The target was a DUF1876 domain-containing protein from Nonomuraea.

Target sequence: MEYKQWNIQIWISEDDEDAVTTATAVLFTADGKRHESVAHARRNPTDRPVPGIGDELAAGRALSNLASKLIEDGADDVAQLAGTA

Starting binder sequence: SYVEASFNQLKQQTQLQLQAVIAQANSGFYPMDPEDAKESMQNILRANRKLAEVLRIYLKKIAEEQGKSTDEVEEEHEELLSYLEGLYEEVSQ

Structure prediction before any mutation:
């Protein structure tokens, strides 16, 4: 039986002046491939700041983008394999 | 038909994914910057275009194994691809 482990690291940066949270999600696969996505959450300046909401939204957006990139690469690899008759 | 249903399912999945981004972009509490919304929708459309190619390959294989024409698969794939590419162009303006 074979098991593989992949790791995702999420780096959060908060800019209080602009009310912007930036999340960078980096995936490292067991075979050494690296996938990265960056996303933002900007609080409307008229809204009361609530700790952690920007982090959750930015990280979620980054992870969603990362999922799409993984699907794109995987589907592209499958299509290329079938096309190399 | 099963071929038509399969491609329509992927089309419906794409519409739901784009609607989710649009709803988040229009939220009043943490709206999405236009460039972030565009990037998210572009990523969705690129991934689903590639999934449409995989679906085309799979359904052609099934049709060939059954001794059937692949014409319906090619027609439905072309229709979905044209739809996705049109949305990608629209999103990218």
């Amino acid at each position: 039986m074979e098991y593989k482990q992949w790791n995702i690291q999420i780096w959060i940066s908060e800019d209080d002046e602009d009310a912007v949270t930036t999340a960078t999600a980096v995936l490292f696969t067991a075979d050494g491939k690296r996938h990265e996505s960056v996303a933002h959450a900007r609080r409307n300046p008229t809204d009361r700041p609530v700790p952690g909401i920007g982090d959750e939204l930015a990280a979620g957006r980054a992870l969603s983008n990362l999922a799409s990139k993984l699907i794109e690469d995987g589907a592209d690899d499958v299509a290329q394999l079938a096309g190399t008759a | 038909s099963y071929v038509e249903a399969s491609f329509n399912q992927l089309k419906q999945q794409t519409q739901l994914q784009l609607q989710a981004v649009i709803a988040q972009a229009n939220s009043g509490f943490y709206p999405m910057d236009p460039e972030d919304a565009k990037e998210s929708m572009q990523n969705i459309l690129r991934a689903n275009r590639k999934l449409a190619e995989v679906l085309r390959i799979y359904l052609k294989k099934i049709a060939e194994e059954q001794g059937k024409s692949t014409d319906e698969v090619e027609e439905e794939h072309e229709e979905l691809l044209s739809y996705l590419e049109g949305l990608y162009e629209e999103v990218s303006q």

All structures and effects on binding described here were computed predictions rather than measurements.

The first variant applied I44L+V54Y to helix 2 of the starting binder, the initial baseline. I44 had grazed target S68, and V54 had rested against target A75 and V78. Our model estimated that the pair greatly diminished binding. No reliable complex emerged. Tyrosine may have been too bulky for this close approach between helices, although neither edit was tested alone.

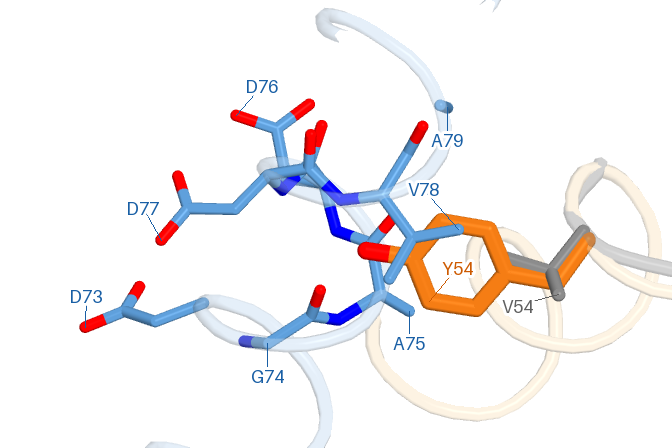
V54Y overlaid on the earlier pose near target A75, V78 and A79, with the old side chain gray, the new one orange and target residues blue. Only one of the repeated predictions is pictured each time, with dashes for its possible hydrogen bonds; the text goes by what most predictions agree on, which may be fewer bonds.

N43Y+V54A changed helix 2 at N43, which had brushed target N65, S68 and K69, and at V54, beside target A75 and V78. The prediction for this pair was a setback. Y43 lay against target N65 and K69, but A54 retained only target V78, and binder R46 stopped packing against target E72. The lost packing may have outweighed the gain.

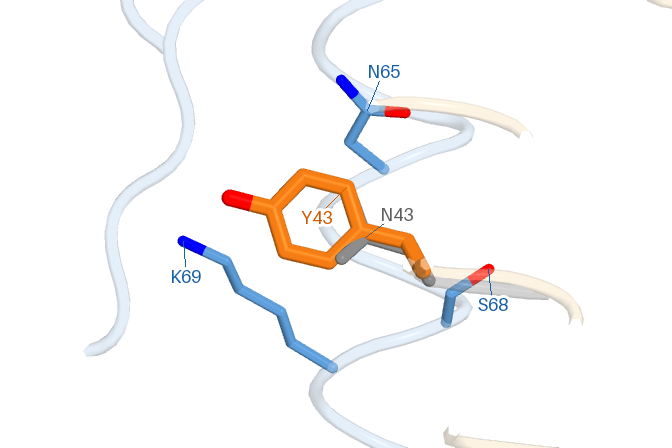
N43Y beside target N65, S68 and K69.

F29P+E39T replaced loop residue F29, which had touched target D47 and I53 and shared a backbone hydrogen bond with target N44, and helix 2 residue E39, which had skimmed target V38. Predicted recognition of the target was essentially intact, and the baseline was kept. P29 lost only the contact with target I53, while T39 made no lasting contact. The aromatic ring therefore seemed dispensable in this combination.

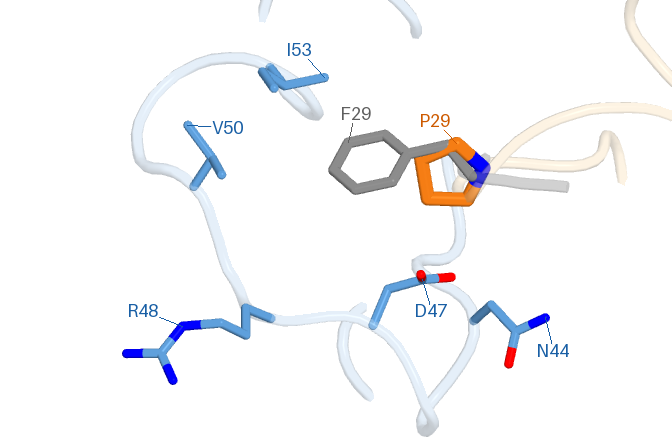
F29P near target N44, D47 and I53.

F29V+S82E put valine at the same loop position, beside target N44, D47 and I53, and changed S82 in helix 3, which had no persistent target contact. Our model estimated that these edits sharply diminished binding. The binder could not be placed with confidence. Since proline had been tolerated, altered loop geometry or the added charge seemed likelier causes than loss of the ring.

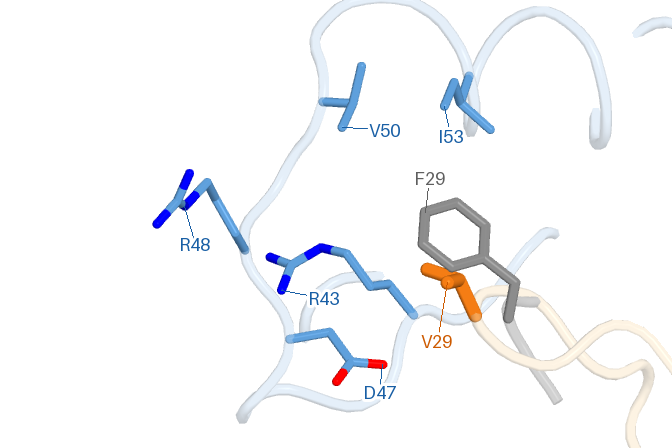
F29V near target D47, V50 and I53.

E39M alone replaced the helix 2 glutamate that had skimmed target V38. In summary, it was a predicted setback. The bound arrangement was uncertain, and the faint original contact did not explain the result, particularly as threonine had been tolerated here alongside F29P.

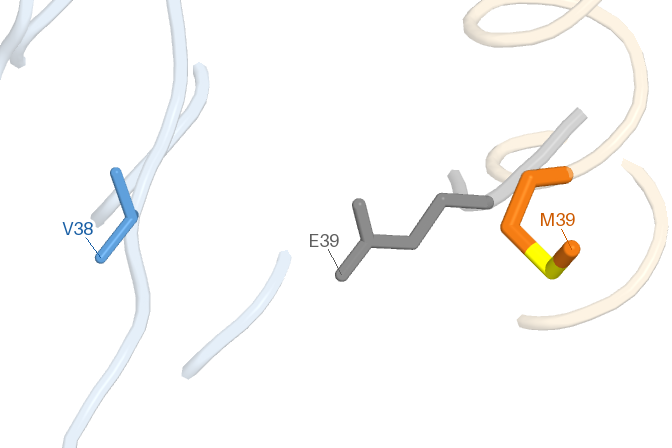
E39M beside target V38.

D36Y replaced a helix 2 aspartate that had lain against target H40 and hydrogen-bonded to it. In this variant, modelled recognition of the target was far poorer. No dependable binding mode was found, suggesting that a large aromatic group could not stand in for the histidine's compact polar partner.

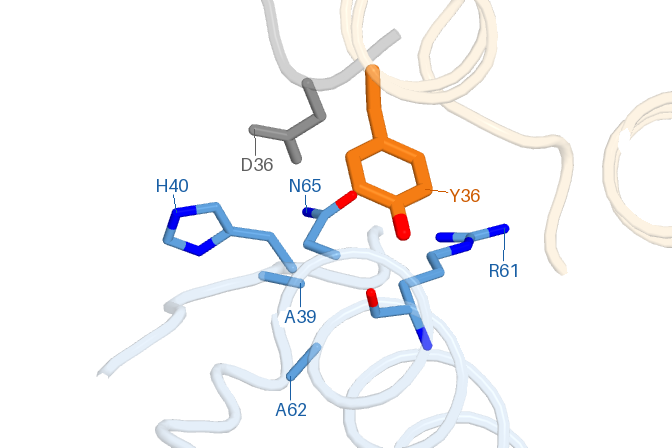
D36Y near target H40, R61 and N65.

Y30D+D36S+N43Y altered the loop and helix 2. Y30 had nestled among target A41, R42, R43, I53, G54 and L57, with its backbone hydrogen-bonded to target R61. D36 had engaged target H40, and N43 had brushed target N65, S68 and K69. Our model estimated that the combination greatly diminished binding. It yielded no reliable complex. Placing a charge in the tyrosine's partly nonpolar site was a plausible cause, but the edits were not separated.

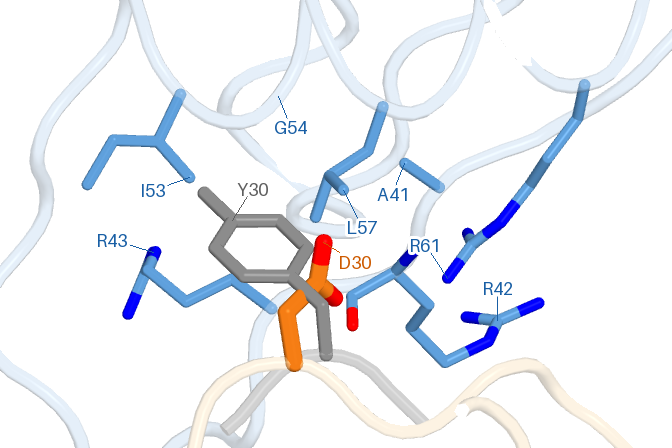
Y30D among target A41, R42, R43, I53, G54, L57 and R61.

F29Y+A47K changed loop residue F29, beside target N44, D47 and I53, and helix 2 residue A47, which had contacted target S68, I71 and E72. The computed result was a setback. With the binder's placement uncertain, neither the added hydroxyl nor the longer, charged side chain could be singled out.

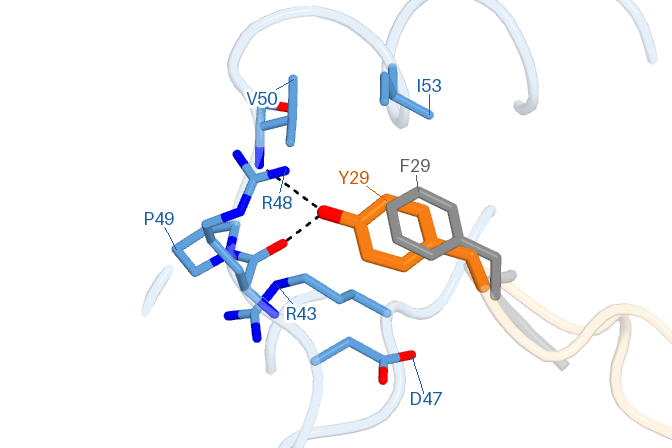
F29Y near target D47, P49 and I53.

Q24V+M32R+L51D spanned three segments. Q24 in helix 1 had hydrogen-bonded to target R61, loop residue M32 had leaned on that arginine, and L51 in helix 2 had covered target I71 and A75. Predicted recognition was much poorer. No convincing complex formed. Repulsion near target R61, the lost hydrogen bond or a carboxylate on a hydrophobic patch could each have contributed.

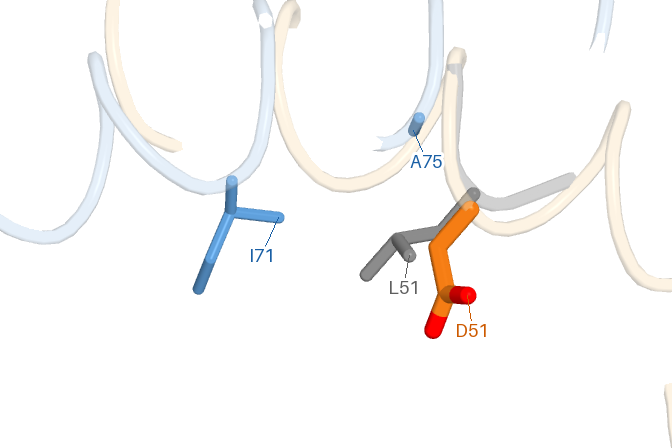
L51D overlaid on the earlier pose beside target I71 and A75.

D33G removed a loop side chain that had formed a salt bridge with target R42. Our model estimated that the edit boosted binding, and this variant became the baseline. G33 made no sustained contact, but binder D36 gained a hydrogen bond to the backbone of target H40. Glycine may have let the loop settle differently, although the same bond had appeared with F29P+E39T without benefit.

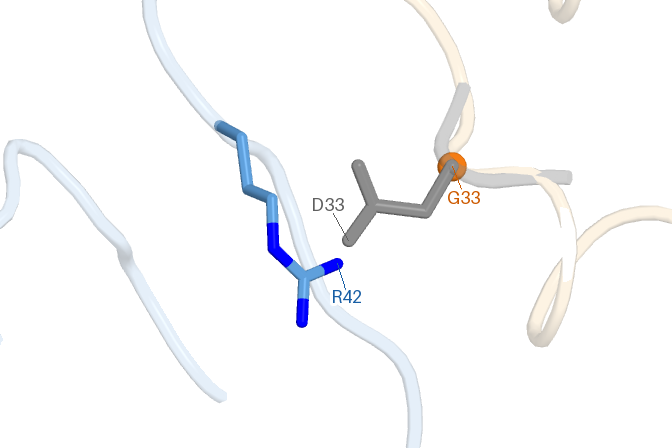
D33G beside target R42.

Q24D+G33D changed the helix 1 glutamine hydrogen-bonded to target R61 and returned the noncontacting loop glycine to aspartate. The prediction was an improvement, and the variant was adopted as the baseline. D24 formed a salt bridge with target R61, and D33 again paired with target R42. Binder F29 regained its backbone bond to target N44 but left target I53. Only Q24D now differed from the starting binder, so the gain over that design probably reflected charge pairing with the arginine.

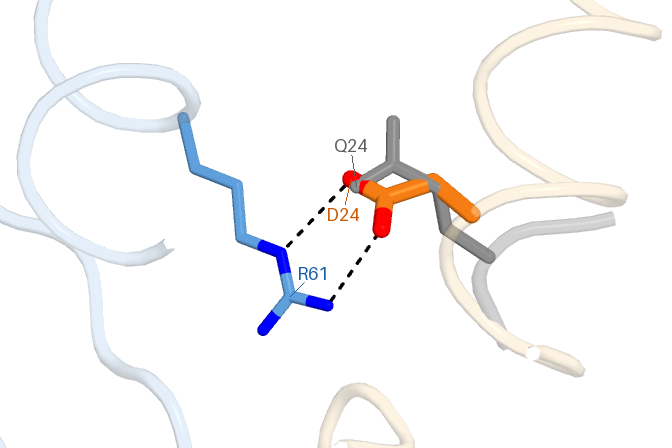
Q24D beside target R61.

I57L exchanged a helix 2 residue lying against target A79 and A82 for its isomer. Modelled recognition of the target was about the same, and the edit was not retained. L57 touched both alanines, suggesting that this nonpolar surface accepted either branching pattern.

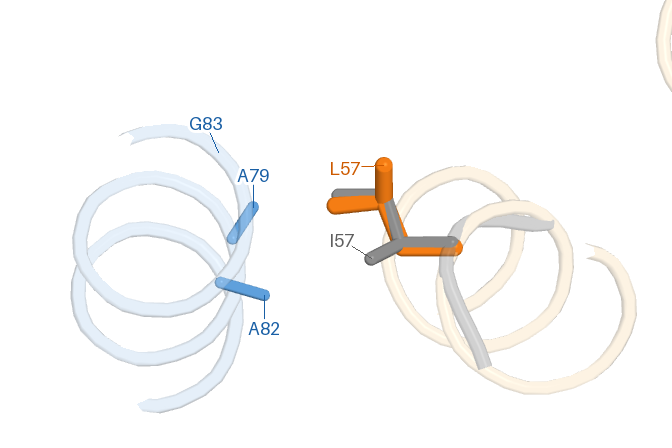
I57L near target A79, A82 and G83.

S40L+I44L changed helix 2 where S40 had hydrogen-bonded to target N65 and I44 had grazed target S68. Our model estimated that the pair diminished binding. L40 packed against target S64 and N65, L44 remained marginal, and binder N43 gained a hydrogen bond to target N65. A small polar residue may have suited position 40 better, although I44L could also have been responsible.

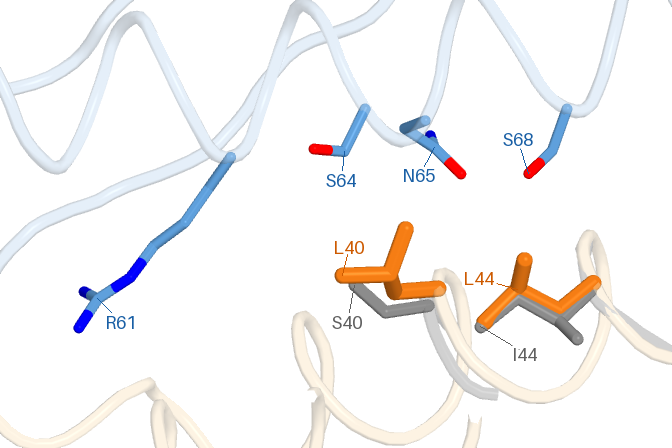
S40L+I44L near target S64, N65 and S68.

Y30G+I44P removed the loop tyrosine lodged among target A41, R43, I53, G54 and L57, and replaced the helix 2 isoleucine near target S68. The computed outcome was a large setback. No trustworthy bound structure resulted. Glycine would have emptied the tyrosine's site and proline could have distorted the helix, so either might have sufficed.

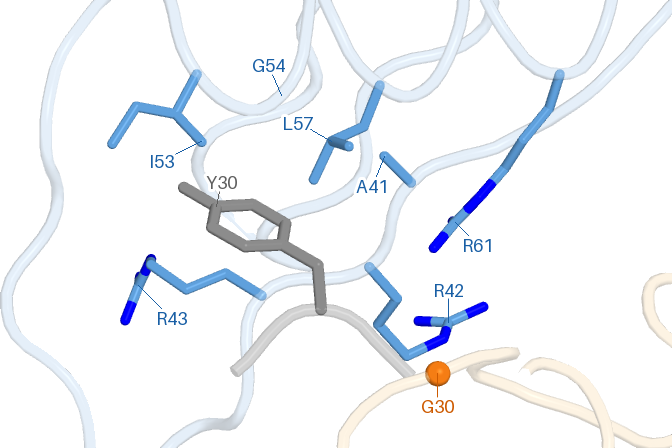
Y30G overlaid on the earlier pose among target A41, R43, I53, G54 and L57.

A47K+I57L+H77Y changed helices 2 and 3. A47 had contacted target S68, I71 and E72, I57 had met target A79 and A82, and H77 in helix 3 had no steady partner on the target. Predicted recognition was better, and all three edits entered the baseline. K47 and L57 kept the same partners, and Y77 stayed off the interface. Binder E39 gained a salt bridge with target K69, while binder F29 lost its contacts with target N44 and D47. Lysine may have complemented target E72, but A47K had fared worse alongside F29Y and I57L alone had been neutral, so an indirect contribution from H77Y remained possible.

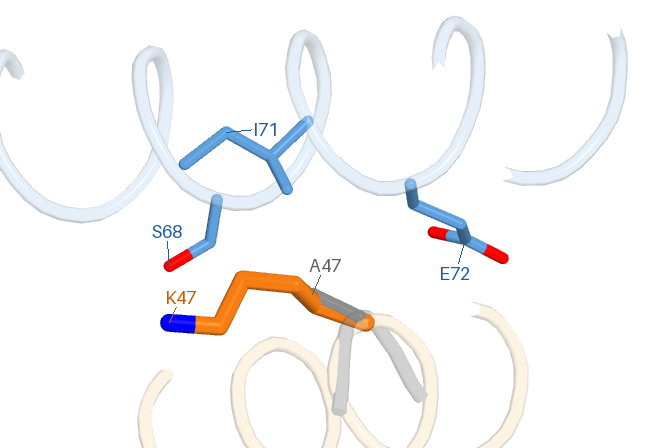
A47K beside target S68, I71 and E72.

M32I+R46M replaced the loop methionine resting on target R61 and the helix 2 arginine that had formed a salt bridge with target E72. Our model estimated that these edits greatly diminished binding. Both new residues still touched those partners, but the bridge was gone. Binder K47 also lost contact with target E72, and binder D33 lost its bridge to target R42. Weaker charge pairing was a likely reason, though neither edit was isolated.

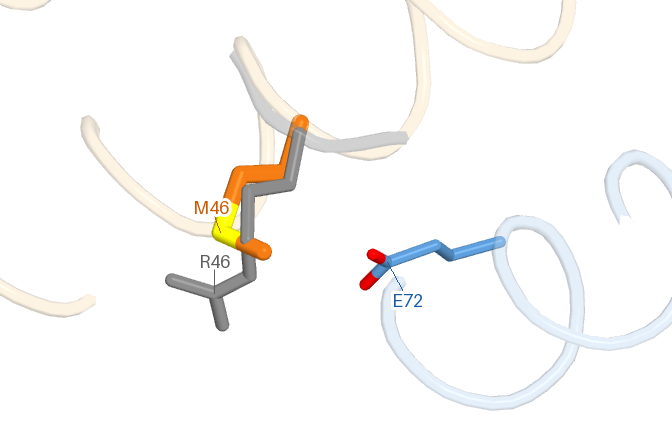
R46M beside target E72.

The best design overall carried Q24D+A47K+I57L+H77Y. It was predicted to bind far better than the starting binder, with a confidently modelled interface.

Final binder sequence: SYVEASFNQLKQQTQLQLQAVIADANSGFYPMDPEDAKESMQNILRKNRKLAEVLRLYLKKIAEEQGKSTDEVEEEYEELLSYLEGLYEEVSQ

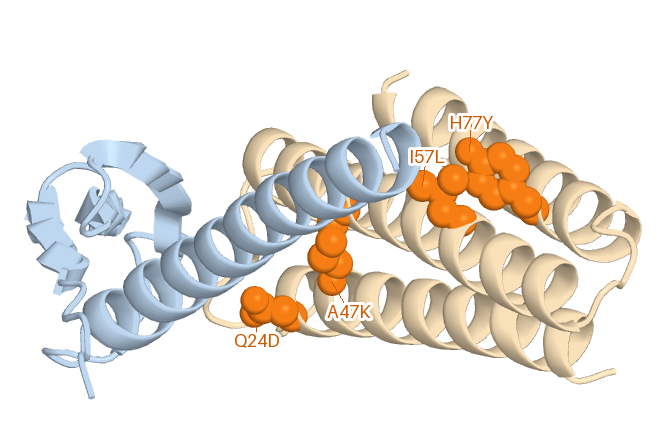
The final complex, with the target pale blue, the binder pale orange and side chains differing from the start shown as orange spheres.

Taken together, the predictions favored a binder helix that matched the changing chemistry along the target helix. Aliphatic side chains at binder positions 51, 54 and 57 covered target I71, A75, V78, A79 and A82, with either leucine or isoleucine serving at 57. Basic binder residues R46, K47 and K50 faced acidic target E72 and D76, while acidic binder residues D24, D33 and E39 paired with target R61, R42 and K69, respectively. Aspartate at 24 had the clearest support, whereas the bridge from 33 was dispensable in the starting design. Small polar binder residues D36 and S40 hydrogen-bonded to target H40 and N65. In the binder loop, aromatic Y30 sat between a target strand and helix, and M32 rested on target R61.

The predictions disfavored tyrosine at binder position 36 and methionine at 39, each tested alone. With less certainty, because the edits came in combinations, they also argued against removing the ring at 30 or the positive charge at 46, replacing M32, introducing leucine at 40 or an acid at 51, placing proline at 44, and making position 54 much larger or smaller than valine.